# Side-chain requirements of a nanobody against Immunity protein 51

A terminal aspartate, carrying carboxylates on both its side chain and its backbone, marks one edge of an otherwise largely helical site. The site belongs to the target, Immunity protein 51 of a polymorphic toxin system from Pseudomonadota, and the binder is a nanobody (VHH).

Target sequence: MSDDRTDRSSYAPFILMDRNGHRSLLLAEPGMEAKQHLFAEREDQGWSGNGYDWGSLAQVVVAERLPQLQGRLRFDPEAGMLSVTGERADLEALGAAMRAVYRDDDALRDLLSRAELD

Starting nanobody: ELQLVESGGGLVQAGGSLTVSCAASGRTSSIIWMGWSRQAPGKERELVAGISRVGSTYYADTVKGRFTISRDNAKNTLYLQMNSLKPEDTAMYYCAANALSRRGKDVDYWGQGTQVTVSG

Here is the predicted structure of the unmutated complex.
């Protein structure tokens, strides 16, 4: 009997995976594709809307809105998926903040306009 | 790359004040957050205070009301003003920064540390 506390709804489209001691907040390609058009507005700045980009955006959200989480998360991006590892309470806070940003196109555009990729 | 250099540590009596500074040099334009962590002997490193590029601040409960973080953007210098110091504040104080990269893997940058010792 596995220990599975995965939450697929409270932070949708982000999935809070919590199975057998492994905890992560995930965003898969359908969730990223649904917002790709906003990233395309800044293609000349290097944004493409993939998992690396969502990872950078999540780090900005932590720095600006959840500074108590600084240094407590491990970002594990790949082109097809954002994945963030950490303690469950920290991932719940991140999930709520990221869902709020995800559902607010003006907030997302604002964050993208202020983030500088190296 | 980014370099962080702390200064201003020293010995101070309980109840006293001290300012520590962190000079950032190199690729500073991608910094989104800077902060101070401290580590006392035998203890885990603790985030003490932080400030985002847009000015959002954080303070650990143990230092609220006594410490003030600030940044001089023109000098790329981070400050921590420490007032009403207690022996429990004795620690090595480290400057830290988070900077974005196109590869999506940001490593926190750390300074060498500056020792603060509070006697009495």

All structures and binding effects described here are computed predictions, not measurements. Numbering runs sequentially along each chain rather than following an antibody scheme. Each variant is compared with the parent sequence, the best design at that point.

## 1. V54I

The predicted verdict on V54I is neutral for binding. Valine and isoleucine at this CDR2 position both rest against target E64, so the extra carbon appears tolerated without adding anything useful. The parent sequence keeps valine.

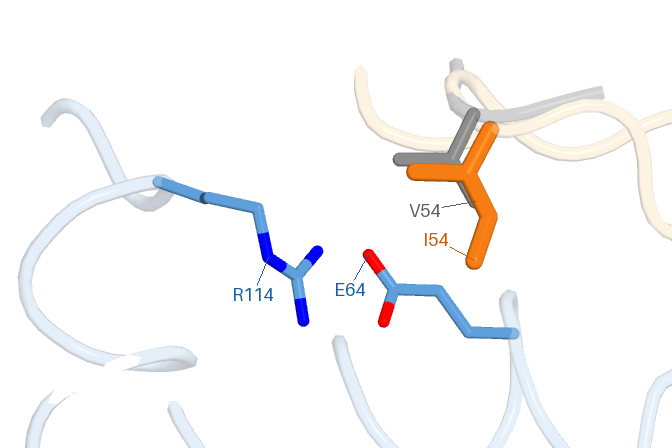
V54I near target E64 and R114, with the old side chain gray, the new one orange and target residues blue. Dashes in these pictures mark polar contacts in a single prediction; the discussion ignores those that don't recur across predictions.

## 2. G104I

The computed effect of G104I on binding is strongly detrimental. This CDR3 glycine only grazes target Y52, S56, Q59 and P77, and with isoleucine no reliable complex emerges. The loop may lack room for a bulky, branched residue. Glycine stays.

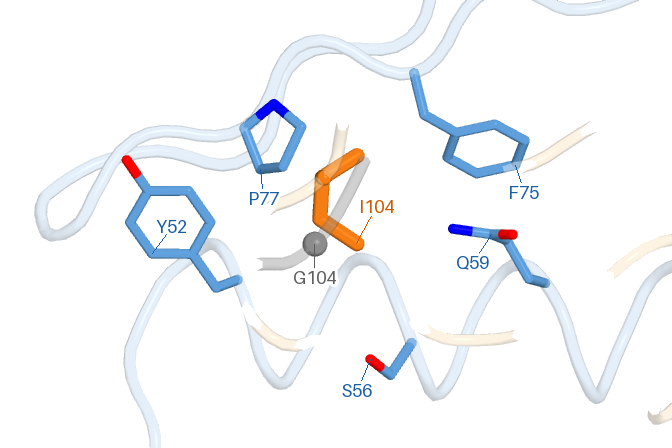
G104I with target Y52, S56, Q59, F75 and P77.

## 3. S52Y

With S52Y, the nanobody likely ranks far below the parent sequence, which keeps serine. That small CDR2 residue sits against target E64, whereas the tyrosine variant cannot be placed with confidence. Its ring probably crowds the target helix.

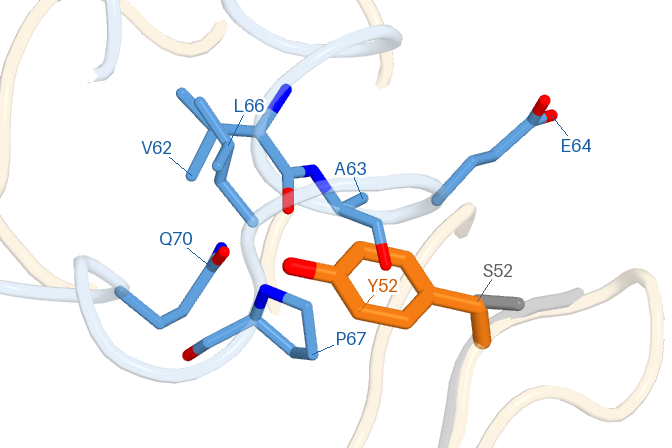
S52Y laid onto the parent pose, near target A63, E64, P67 and Q70.

## 4. L100H

With L100H in place, the binder is predicted to underperform the parent sequence severely. The CDR3 leucine lies across target S56, Q59 and V60, and histidine leaves the binding mode uncertain. A polar ring seems a poor partner for the target valine, and leucine remains.

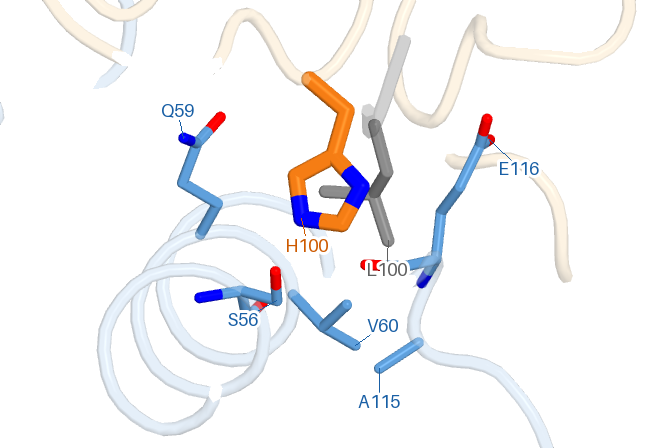
L100H with target S56, Q59, V60, A115 and E116.

## 5. D108S

With D108S installed, the nanobody is expected to be a superior binder, and it becomes the parent sequence. Neither residue at this CDR3 position touches the target consistently. Elsewhere, binder V54 gains contact with target R114, and binder R103 hydrogen-bonds to target Y52. The benefit is presumably indirect, through altered loop shape or less negative charge near an acidic target.

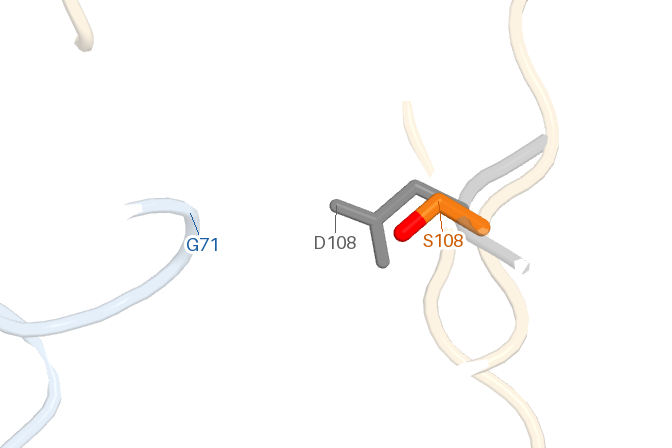
D108S with target G71.

## 6. L100I

L100I is expected to lower affinity and is not retained. Isoleucine keeps leucine's contacts with target S56, Q59, V60 and A115 and adds E116, while the backbone of binder S101 hydrogen-bonds to target S56. However, binder S52 leaves target A63, and binder R103 loses its bond to target Y52. Branching nearer the backbone may shift the loop unfavorably.

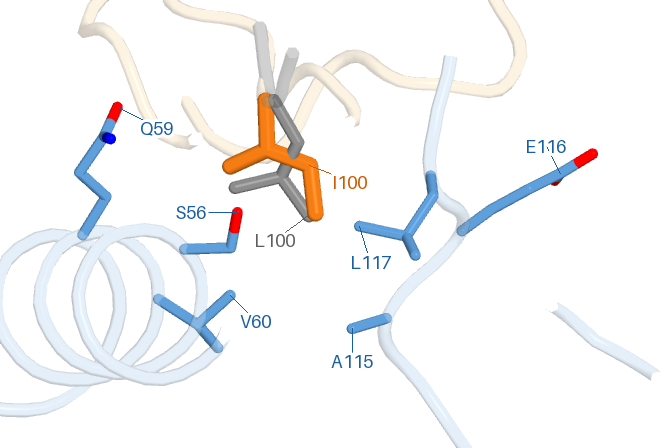
L100I with target S56, Q59, V60, A115, E116 and L117.

## 7. W33H

W33H is predicted to be strongly destabilizing for binding. The CDR1 tryptophan covers target A63 and Q70, but histidine yields no dependable pose. The smaller, more polar ring probably cannot replace the indole surface, and tryptophan is kept.

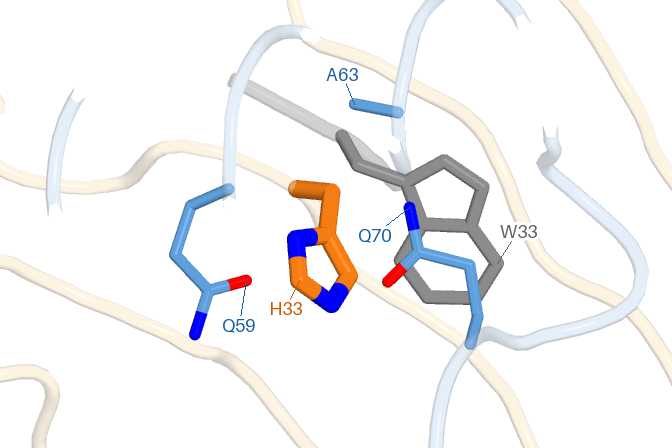
W33H with target Q59, A63 and Q70.

## 8. I32L

The modelled effect of I32L is highly unfavorable, so isoleucine stays. This CDR1 residue nestles against target Q59, V60 and A63, while its isomer gives no convincing complex. Since size and hydrophobicity hardly change, shape is the likely cause.

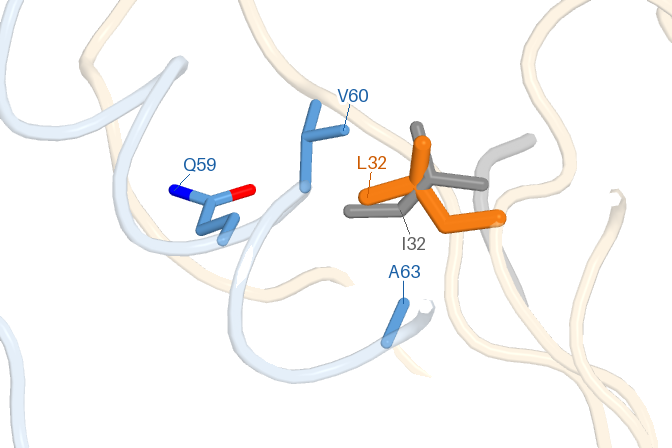
I32L with target Q59, V60 and A63.

## 9. S56T

With S56T, the binder likely ranks above the parent sequence, and the mutation is carried forward. Threonine preserves this CDR2 serine's packing and hydrogen bond at target E64 and also reaches target P67. Its methyl group plausibly suits the nonpolar proline ring, outweighing a lost hydrogen bond between binder N98 and target Q70.

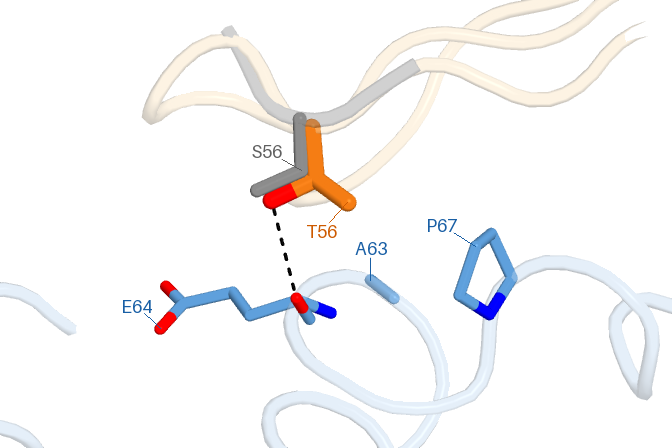
Binder S56T with target A63, E64 and P67.

## 10. T56N

With T56N in place, the binder is predicted to fall far short of the parent sequence. Asparagine still hydrogen-bonds to the backbone of target E64 but gives up packing against E64 and P67. The bond alone appears insufficient, and threonine remains.

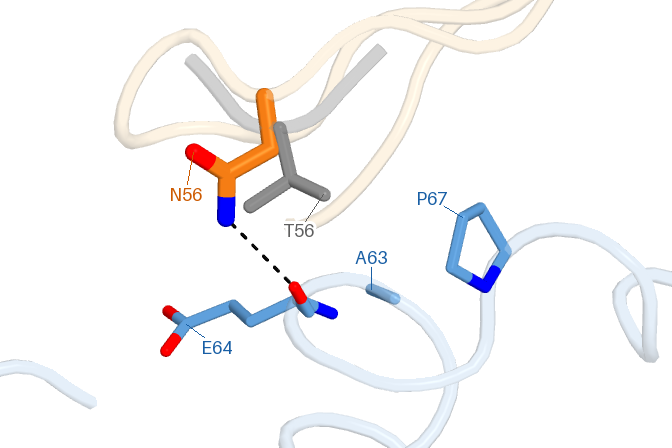
T56N with target A63, E64 and P67.

## 11. S101R

With S101R installed, the nanobody is expected to be a far superior binder, and it becomes the parent sequence. Like serine, this CDR3 arginine only brushes target S56 and L117, although it also grazes D118. Binder R27 now packs against target D118, and framework L47 against target Q70. Binder L100 trades its contacts with target Q59, V60 and A115 for a backbone-to-backbone hydrogen bond with D118. Added positive charge may favor this arrangement around the acidic terminus, even without a salt bridge from R101 itself.

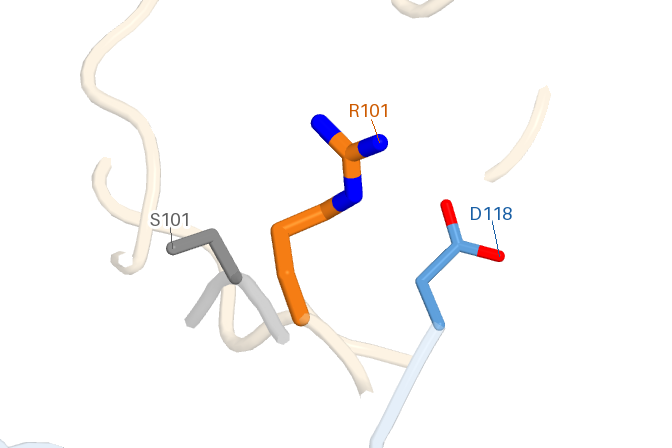
S101R with target D118.

## 12. G104S

G104S is expected to leave affinity about the same, and glycine is retained. Both residues skim target Y52, and serine also skims P77. Binder R103 and V107 gain packing against target Y52 and Q59, respectively, and binder K105 exchanges a hydrogen bond to target F75 for a salt bridge with D76. Binder R102 loses packing against target D118, and binder D106 its bond to target S56. These shifts apparently cancel.

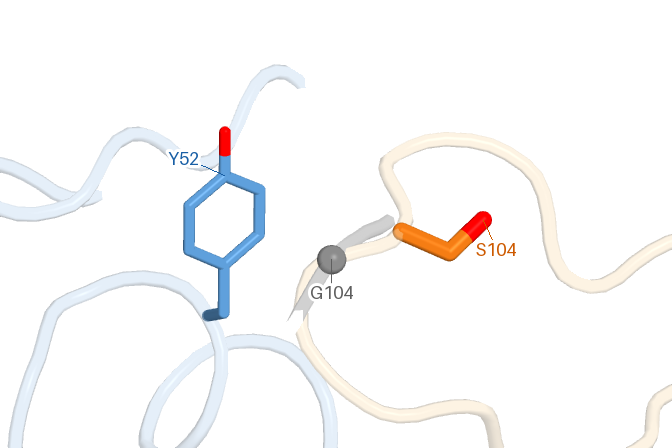
G104S with target Y52.

## 13. D106F

The predicted verdict on D106F is strongly destabilizing, so aspartate stays. This CDR3 residue hydrogen-bonds to target S56 and lies against S56 and Q59, whereas phenylalanine keeps only Q59. Binder R101 gains packing against target D118, but binder R102 loses its packing at the terminus and L47 leaves target Q70. The polar link may help position the whole loop.

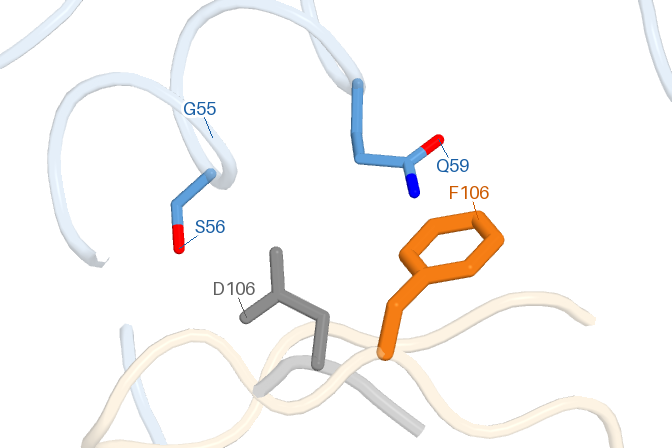
D106F with target G55, S56 and Q59.

## 14. L100D

The computed effect of L100D is severely detrimental. Leucine, which is kept, now touches target S56 and L117 and bonds through its backbone to D118. Aspartate gives no trustworthy pose, probably because it removes nonpolar surface and brings negative charge toward the acidic terminus.

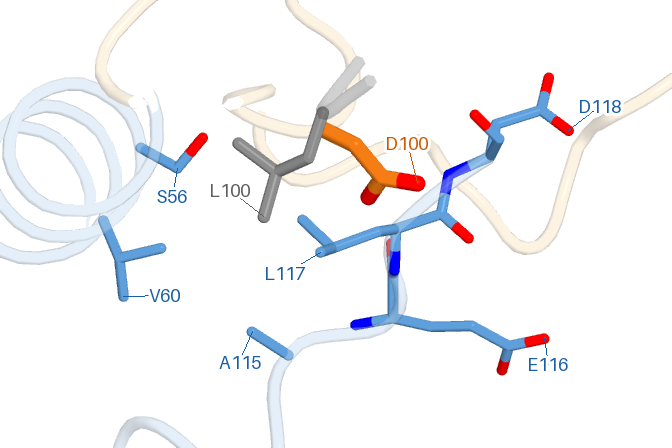
L100D laid onto the parent pose, near target S56, V60, L117 and D118.

## 15. I32W

With I32W, the binder likely ranks far below the parent sequence and is set aside. Isoleucine fits against target Q59 and V60, but the tryptophan variant finds no settled position. The indole is presumably too large for this space.

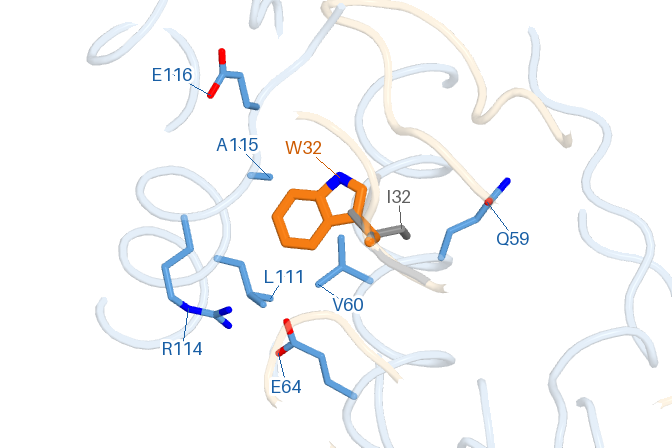
I32W laid onto the parent pose, near target Q59, V60, E64 and R114.

## 16. I32M

With I32M in place, the binder is predicted to underperform the parent sequence by a wide margin. No reliable arrangement replaces isoleucine's packing against target Q59 and V60. Together with the leucine and tryptophan results, this suggests a need for the compact β-branched shape of isoleucine, which remains.

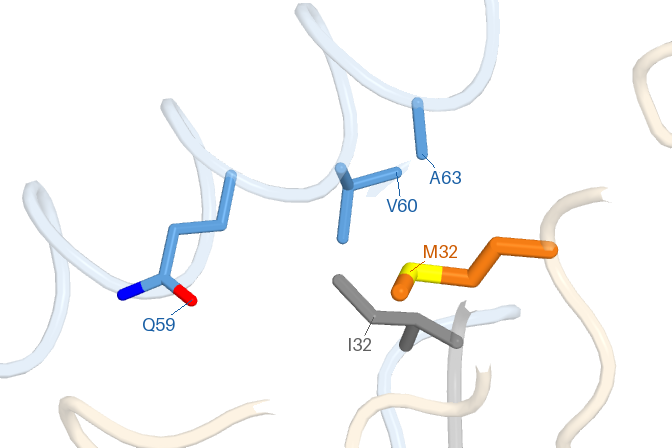
I32M with target Q59, V60 and A63.

## 17. W33G

With W33G installed, the nanobody is expected to be a much inferior binder, and the mutation is dropped. Glycine removes the side chain that meets target A63 and Q70, leaving the complex poorly defined. As with histidine, lost ring surface is the probable explanation.

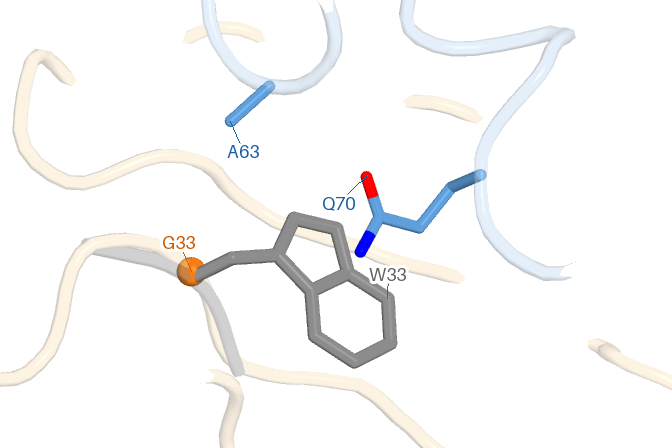
W33G laid onto the parent pose, near target A63 and Q70.

## 18. S30P

S30P is expected to lower affinity sharply, and serine stays. This CDR1 residue rests against target D118, whereas the proline variant has no credible placement. Proline restricts the backbone and lacks an amide hydrogen, either of which could distort the loop.

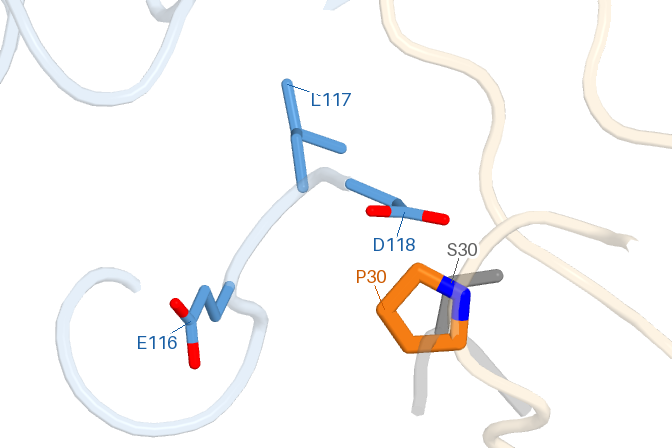
S30P with target E116, L117 and D118.

## The resulting design and the target's preferences

The best design overall is S56T/S101R/D108S. It is predicted to bind far better than the starting nanobody, with a confidently modelled interface.

Final sequence: ELQLVESGGGLVQAGGSLTVSCAASGRTSSIIWMGWSRQAPGKERELVAGISRVGTTYYADTVKGRFTISRDNAKNTLYLQMNSLKPEDTAMYYCAANALRRRGKDVSYWGQGTQVTVSG

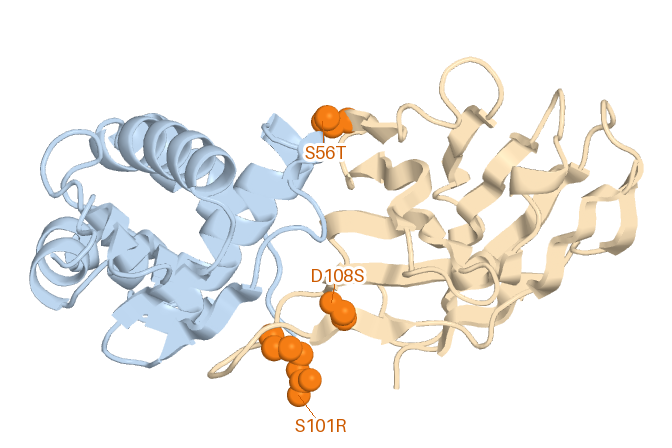
The final complex, with the target pale blue, the binder pale orange and side chains that differ from the start as orange spheres.

Along the target's helical face, the predictions favor closely fitted shapes: binder I32 against target Q59 and V60, and the broad ring of binder W33 over target A63 and Q70. In CDR2 they favor a small serine at 52, valine or isoleucine at 54, and threonine at 56, which both bonds to target E64 and touches P67.

Around target D118, they favor the binder's arginines at 27, 101 and 102, alongside leucine at 100 and serine at 30, although R27 and R102 are supported by contacts alone. The rest of CDR3 fares best with glycine or serine at 104, a hydrogen-bonding aspartate at 106, and serine rather than aspartate at 108.

In the binder, the predictions disfavor bulk at 52, 104 or 106, reshaping I32, shrinking W33, proline at 30, asparagine at 56, and polar, acidic or β-branched replacements for L100.